# Redesigning an antibody Fv against a MarR family regulator

The binder covers a patch of β-strands and adjoining loops on a MarR family transcriptional regulator from Burkholderiaceae, where leucine, valine, glycine and proline lie among charged side chains. All structures and effects on binding described here are computed, and none has been tested experimentally.

Target sequence: MSLYHENFVWPLDMPGLKKLVLCYVAREARLQSSEAELTIREIAFRCGVSDSAVRTYLKELEQDGHITRLVGPGKTVVYRVNLGEAACSA

Starting Fv: VH: QVQLVQSGAEVKKPGSSVKVSCKASGYTFTDYDMEWVRQAPGQGLEWMGIIDPEDGDTDYNQRFKGRVTITADESTSTAYMELSSLRSEDTAVYYCARVNSDLSNALDLWGQGTLVTVSS VL: DIVMTQTPLSLSVTPGQPASISCRSSQSLDSEILKNTLHWYLQKPGQSPQLLIYEVSKRASGVPDRFSGSGSGTDFTLKISRVEAEDVGVYYCMQVLRLPKTFGQGTKLEIK

Backbone model:
Amino acid sequence: MSLYHENFVWPLDMPGLKKLVLCYVAREARLQSSEAELTIREIAFRCGVSDSAVRTYLKELEQDGHITRLVGPGKTVVYRVNLGEAACSA
Amino acid sequence: QVQLVQSGAEVKKPGSSVKVSCKASGYTFTDYDMEWVRQAPGQGLEWMGIIDPEDGDTDYNQRFKGRVTITADESTSTAYMELSSLRSEDTAVYYCARVNSDLSNALDLWGQGTLVTVSS
Amino acid sequence: DIVMTQTPLSLSVTPGQPASISCRSSQSLDSEILKNTLHWYLQKPGQSPQLLIYEVSKRASGVPDRFSGSGSGTDFTLKISRVEAEDVGVYYCMQVLRLPKTFGQGTKLEIK
């Protein structure tokens, strides 16, 4: 868990449910690597949104540069949280 | 015997579409993701996209987004790649390849390749 | 996109001599959670590519022990301790950490 990463999310300007998803991903990131291993179902449960909404928000967050999707073996997906630089330019 | 067998060579005109098939045999089709990779004549390999045949989920190389559609038919153990709005630079050999998660997503099984020639 | 750069692009080797192929990525392939996500393929003349080395250093089934791989971060190497005639073809490295997956441009190995 990383409150450090989560703190970078709060000042971002984005829709509330999308921000909540990013906050959760950032909170679950490892401090050194900024990497979080999460499933769609886990995020959906924790944020109180549908699996479909989570998929949409994660794609938008990646497209906007807030996260990077890393592909692991099998169904393993890791999200790397991108700190600071994209938010500073906005 | 474990193999991927692709459909035969095709000659297409610019602006048309092509759909290449890849039939899996000798293993459980839905246990492995399937990728498509192309190789222009005398050139290297280029990743096009991936499908999970169990749920139909796909990811595409952004270079091809909007022109590539990858599908899978579980009942026939066959994957398909459709490339639309063909151009001469799409002339290539198109491969399907099986993703092995136990080998960190290495491609441990390849089809024989399908030559698609796009000419006016 | 992660750009994979191979050197040399062409290599002519006397049989029995060693060969070394370098692969460099534009971004680190290191990950705390994920295993080494770089693989090597060999495409023999007129054939489909075949898996040679996976996870940087592990030989695929049936691959002779004269092939070895090493590296981390951005720098990876494939070595052949004693080149044989059957080793002729084009060697490709591939990263699978990020989409799109990307290959090096290939290294053609020929016999002198």
């Amino acid at each position: 868990m990383s409150l450090y990463h989560e703190n970078f999310v709060w000042p971002l300007d984005m829709p509330g449910l999308k921000k909540l998803v990013l906050c959760y991903v950032a909170r679950e990131a490892r401090l050194q690597s900024s990497e979080a291993e999460l499933t769609i179902r886990e995020i959906a449960f924790r944020c109180g949104v549908s699996d479909s909404a989570v998929r949409t928000y994660l794609k938008e967050l990646e497209q906007d540069g807030h996260i990077t999707r890393l592909v692991g073996p099998g169904k393993t997906v890791v999200y790397r949280v991108n700190l600071g630089e994209a938010a500073c330019s906005a | 015997q474990v193999q991927l067998v692709q459909s035969g060579a095709e000659v297409k005109k610019p602006g048309s579409s092509v759909k290449v098939s890849c039939k899996a045999s000798g293993y459980t089709f839905t246990d492995y993701d399937m990728e498509w990779v192309r190789q222009a004549p005398g050139q290297g390999l280029e990743w096009m996209g991936i499908i999970d045949p169990e749920d139909g989920d796909t990811d595409y190389n952004q270079r091809f987004k909007g022109r590539v559609t990858i599908t899978a038919d579980e009942s026939t153990s066959t994957a398909y790649m459709e490339l639309s709005s063909l151009r001469s630079e799409d002339t290539a050999v198109y491969y399907c390849a099986r993703v092995n998660s136990d080998l960190s997503n290495a491609l441990d099984l390849w089809g024989q390749g399908t030559l698609v020639t796009v000419s006016s | 996109d992660i750009v994979m750069t191979q050197t040399p692009l062409s290599l002519s080797v006397t049989p029995g001599q060693p060969a070394s192929i370098s692969c460099r990525s534009s971004q680190s392939l290191d990950s705390e959670i994920l295993k080494n996500t770089l693989h090597w393929y060999l495409q023999k003349p007129g054939q489909s590519p075949q898996l040679l080395i996976y996870e940087v250093s592990k030989r695929a089934s049936g691959v002779p022990d004269r092939f070895s791989g090493s590296g981390s971060g951005t720098d990876f190497t494939l070595k052949i301790s004693r080149v044989e005639a059957e080793d002729v073809g084009v060697y490709y490295c591939m990263q699978v950490l990020r989409l799109p997956k990307t290959f090096g441009q290939g290294t053609k190995l020929e016999i002198k």

Numbering runs sequentially along each chain, without an antibody scheme. Binder residues are marked heavy or light, and unmarked residues belong to the target.

At the start, CDR-L1 lies across R30, S33, E35, E37, V78 and R80, while CDR-L3 follows the strand from T68 to V71. The heavy chain meets R69, G72, P73 and K75. Each step modifies the incumbent, the best design so far, and is judged against it.

Step 1. Light L99E replaces a CDR-L3 leucine that rests against V71. Now, when it comes to this substitution, predicted binding gets better. The glutamate keeps the V71 contact and adds a salt bridge to R69, probably because its methylenes can still pack while its carboxylate reaches the arginine. Light L99E is carried forward.

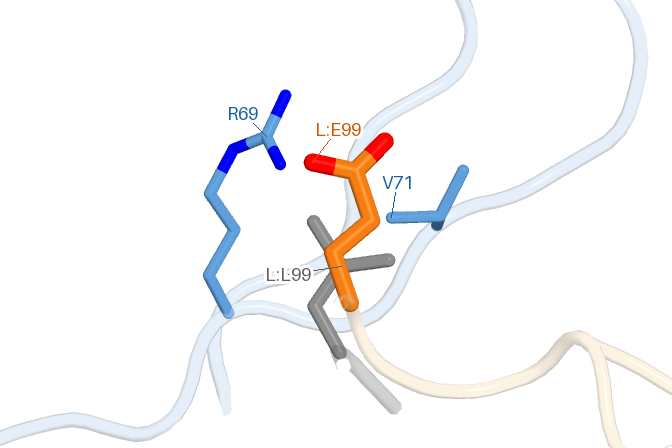
Light L99E beside R69 and V71, with the old side chain gray, the new one orange and target residues blue. The close-ups each come from a single predicted structure, whose polar contacts are dashed; the text follows the consensus of the predictions, so the two can differ.

Step 2. Heavy N105W + light I33V + light L97F alters residues that hydrogen-bond to G72, E35 and V71, respectively. Light I33 also lies against R30, E35, E37 and V78, and light L97 against L70. Bottom line: poorer predicted binding. The tryptophan finds V71 and T76, but the binder shifts and those hydrogen bonds disappear, suggesting that the new packing cannot replace them.

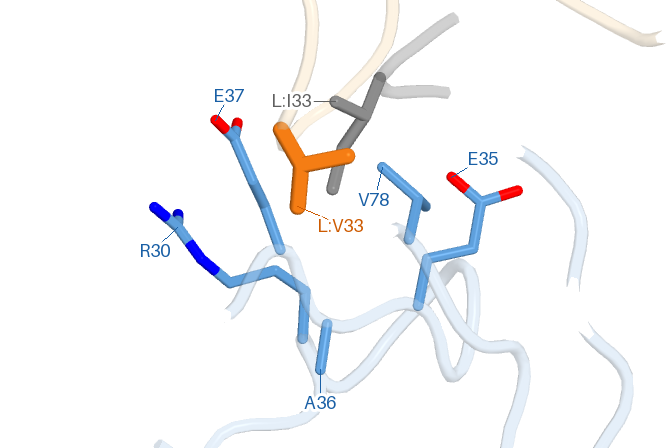
Light I33V with R30, E35, A36, E37 and V78.

Step 3. In heavy N105H + light D30W + light V96F, the original residues bond to the G72 backbone, bond to R80 and graze V71, respectively. The computed binding call is a loss. The binder moves, with histidine against V71, tryptophan skimming R80 and phenylalanine skimming L70. Losing the G72 and R80 bonds plausibly outweighs what the rings offer.

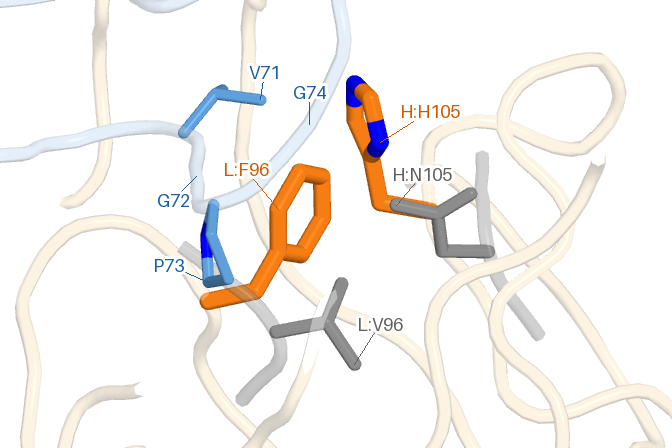
Heavy N105H + light V96F near V71, G72, P73 and G74.

Step 4. Heavy N105V + light I33S + light L97N returns to the residues bonded to G72, E35 and V71. In simulations, this variant is predicted to bind less favorably than the incumbent. In a shifted pose, valine meets T76, serine meets only R30 and asparagine hardly reaches V71. Lost hydrogen bonds and thinner hydrophobic packing probably both contribute.

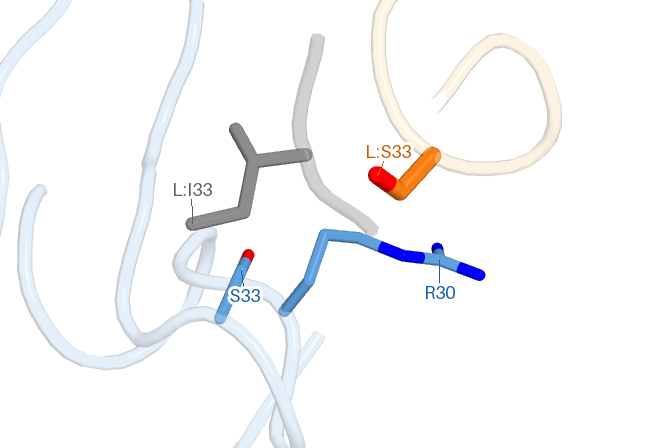
Light I33S near R30 and S33, with the old binder superimposed on the new pose.

Step 5. Light S31K + light L34Y + light V96Y replaces a serine bonded to E35, a leucine nestled among L70, V71, G72 and V78, and the valine grazing V71. Here, predicted binding gets much worse. The variant has no reliable placement, so its contacts are unknown, though the larger side chains may crowd the interface.

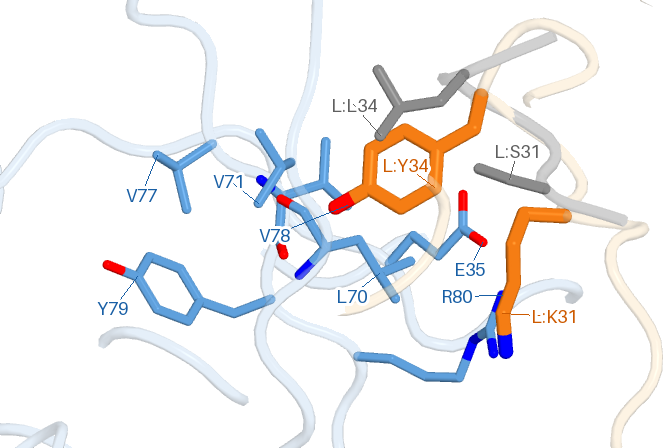
Light L34Y + light S31K overlaid on the earlier pose, near E35, L70, V71, V78 and R80.

Step 6. Heavy D52L + heavy N105G removes an aspartate paired with K75 and the asparagine bonded to G72. The bottom line is poorer modeled binding. Leucine lies against G74 and K75, while glycine only brushes P73. Nonpolar contact seems a poor exchange for the salt bridge and hydrogen bond, although their separate costs are unknown.

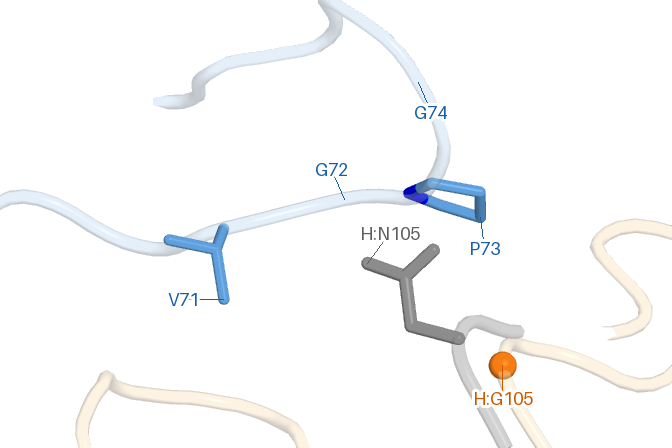
Heavy N105G beside V71, G72, P73 and G74.

Step 7. Heavy D52N + heavy S101L + light L34W changes the partner of K75, a serine against P73 and the leucine between L70 and V78. The predicted call is a large loss. No dependable pose emerges. Neutralizing the aspartate or forcing in bulk could each be responsible.

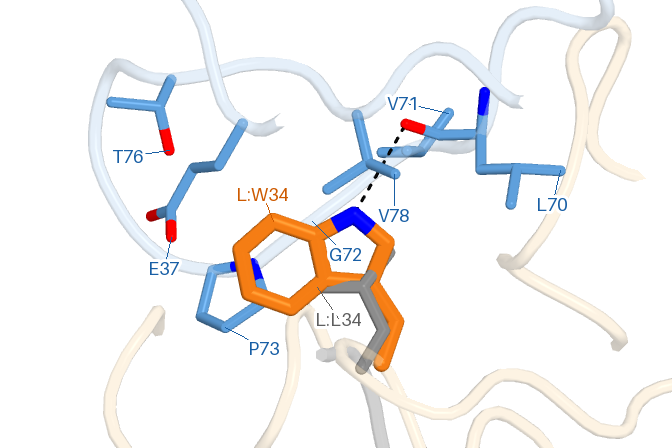
Light L34W with L70, V71, G72, P73 and V78.

Step 8. Heavy N105L + light L97I replaces the asparagine bonded to G72 and the leucine that touches L70 and pairs backbone to backbone with V71. In simulations of the complex, the variant is expected to bind far less favorably than the incumbent. Its placement is uncertain. Leucine lacks the hydrogen-bonding amide, and the β-branch of isoleucine might disturb the fit along the strand.

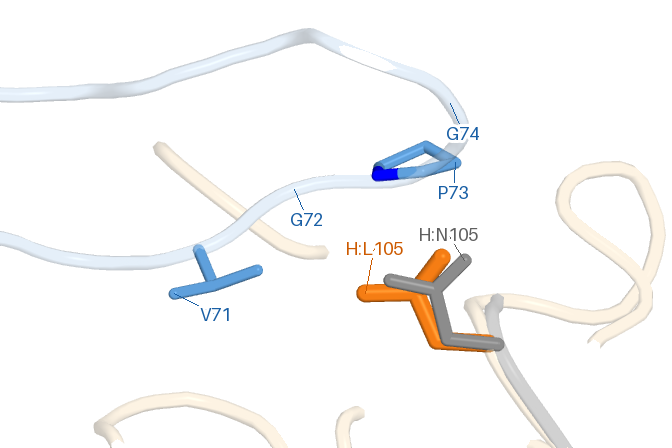
Heavy N105L overlaid on the earlier pose, beside V71, G72, P73 and G74.

Step 9. Heavy D55N + light I33P + light L34N alters another aspartate paired with K75 and the hydrophobic CDR-L1 pair covering V78. For this combination, expected binding gets much worse. No trustworthy structure shows why. Proline has no backbone NH and could disrupt pairing with E35, while asparagine brings a polar group to a nonpolar patch.

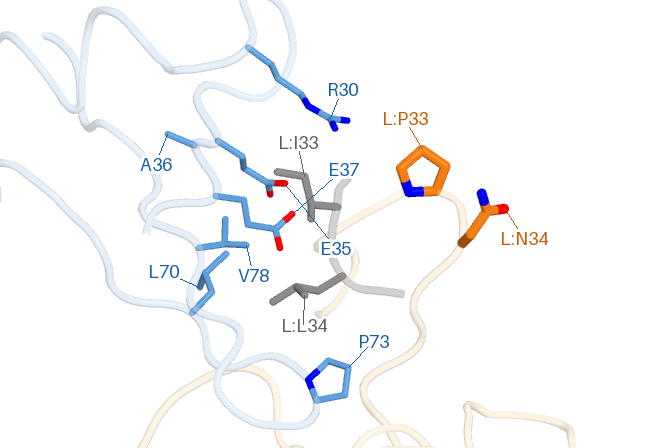
Light I33P + light L34N overlaid on the earlier pose, near R30, E35, E37, L70 and V78.

Step 10. Heavy S101Y + light E32Q changes the serine against P73 and a glutamate that forms a salt bridge with R30 and bonds to S33 and E35. Bottom line: much poorer predicted binding. Glutamine keeps the hydrogen bonds but loses R30, and tyrosine meets G74 instead of P73. The missing charge, the larger ring or both may be to blame.

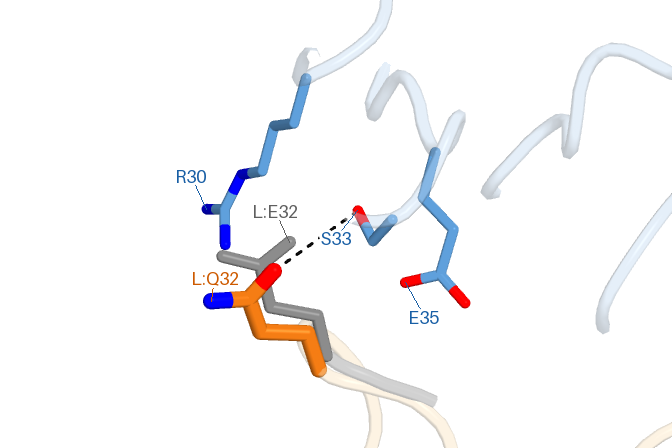
Light E32Q with R30, S33 and E35.

Step 11. Heavy D59R reverses the charge of a CDR-H2 aspartate that initially paired with R69 but scarcely reaches it in the incumbent. The computed call is essentially no change. The arginine sits near the like-charged R69, perhaps tolerated because light E99 now supplies a countercharge. The incumbent stays.

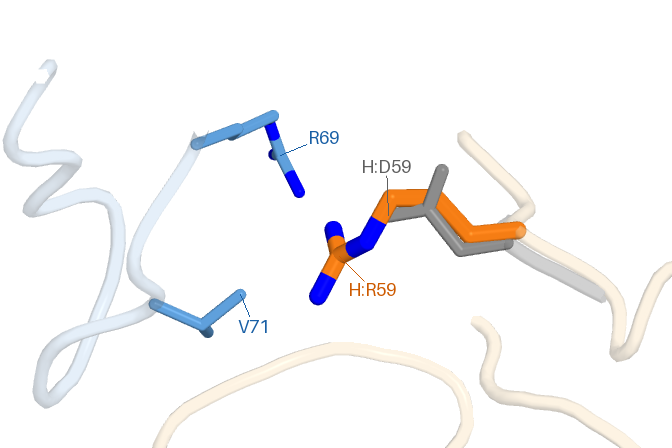
Heavy D59R near R69 and V71.

Step 12. Light I33M + light L34V + light K101M changes the CDR-L1 pair over V78 and a CDR-L3 lysine with no stable target contact. In simulations, this variant is predicted to bind more favorably than the incumbent. Light M33 keeps the isoleucine's contacts and adds A36. Light V34 gives up L70 but retains V71, G72 and V78, and light M101 reaches V71. A closer hydrophobic fit is the likely reason, though no substitution can take sole credit. All three are carried forward.

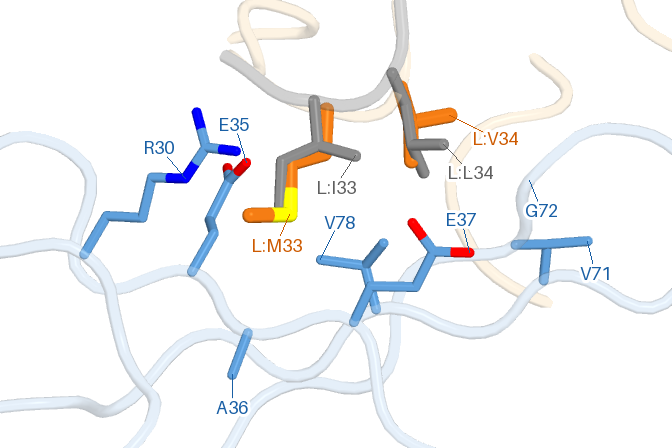
Light I33M + light L34V with R30, E35, A36, E37, V71, G72 and V78.

Step 13. Heavy D59R + light R98V replaces the aspartate grazing R69 and an arginine that now pairs with E62 and lies along T68 and L70. The bottom line is improved predicted binding. Heavy R59 packs against R69 despite their like charges, and light V98 keeps only T68. Step 11 hints that the valine matters, but that comparison used an earlier incumbent, and the contacts do not readily explain the gain. Both substitutions are kept.

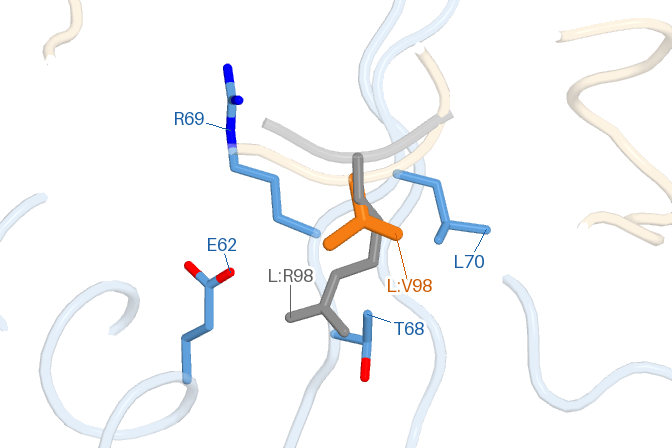
Light R98V with E62, T68, R69 and L70.

Step 14. Light M33R replaces the methionine spanning R30, E35, A36, E37 and V78. The modeled binding call is a loss. Arginine keeps V78 and the backbone bond to E35 and gains a salt bridge with E37, but sheds the remaining packing. Broad coverage appears to be worth more here than a charge pair.

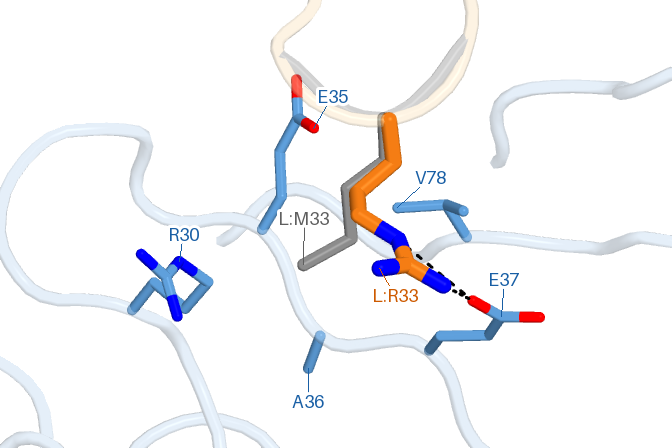
Light M33R with R30, E35, A36, E37 and V78.

Step 15. Heavy D55P replaces a CDR-H2 aspartate that by now only brushes K75. With this substitution, predicted binding stays about where it was. Proline makes no lasting contact, while heavy D33 picks up a salt bridge with K75, which may offset any cost. The substitution is not kept.

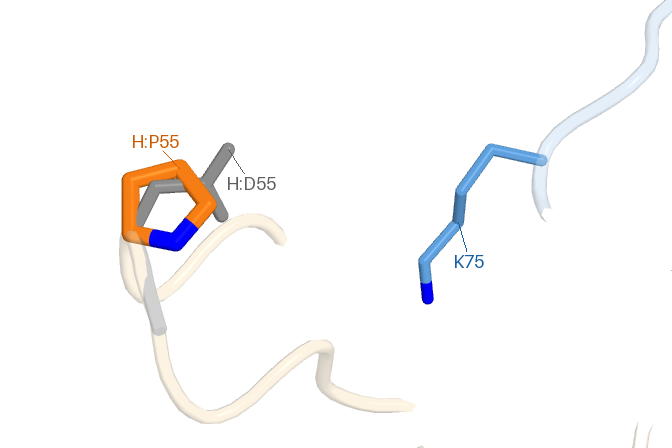
Heavy D55P near K75.

Step 16. Light D30S + light M33V + light V96A changes the aspartate bonded through backbone to R80, the broadly packed methionine and the valine grazing V71. In the modeled complex, the variant is expected to bind far less favorably than the incumbent. The backbone bonds survive and alanine still grazes V71, but light V33 packs only against V78. That reduced coverage is a plausible cause, although the other substitutions may contribute.

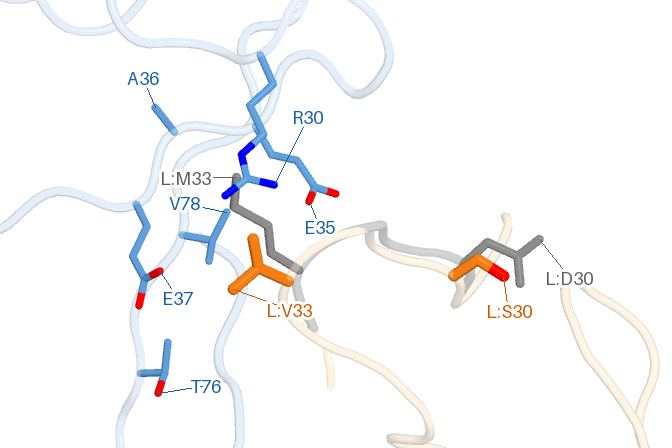
Light M33V + light D30S with R30, E35, A36, E37, T76 and V78.

The best design is the incumbent from step 13, carrying heavy D59R + light I33M + light L34V + light R98V + light L99E + light K101M. Its interface is modeled with confidence, and it is predicted to bind far better than the starting Fv.

Final Fv: VH: QVQLVQSGAEVKKPGSSVKVSCKASGYTFTDYDMEWVRQAPGQGLEWMGIIDPEDGDTRYNQRFKGRVTITADESTSTAYMELSSLRSEDTAVYYCARVNSDLSNALDLWGQGTLVTVSS VL: DIVMTQTPLSLSVTPGQPASISCRSSQSLDSEMVKNTLHWYLQKPGQSPQLLIYEVSKRASGVPDRFSGSGSGTDFTLKISRVEAEDVGVYYCMQVLVEPMTFGQGTKLEIK

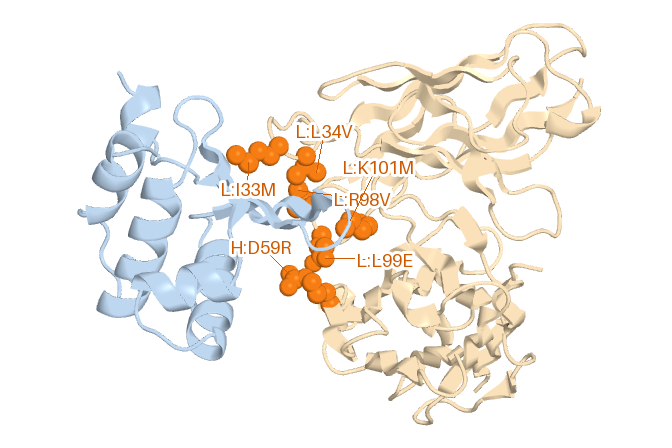
The final complex, with the target pale blue, the binder pale orange and side chains that differ from the start as orange spheres.

Against this target, the predictions favor aliphatic packing supported by backbone hydrogen bonds, mostly from the light chain. They prefer a long, flexible, nonpolar side chain at light 33, a modest aliphatic one at light 34, and leucine at light 97, where the backbone pairs with V71. Valine at light 98 and methionine at light 101 belong to favorable combinations, though neither is tested alone.

Around that core, the models favor glutamate at light 99 for R69, the only gain isolated to one substitution. They also support keeping acids at light 32 for R30 and heavy 52 for K75, a small residue at heavy 101 against P73, and asparagine at heavy 105 for the G72 backbone. Heavy 55 and heavy 59 appear more tolerant.

The predictions disfavor arginine at light 33. On the less direct evidence of combined substitutions, they also argue against short side chains or proline there, aromatic bulk at light 34, light 96 or light 97, and changes that sacrifice the hydrogen bonds to E35, V71 and G72.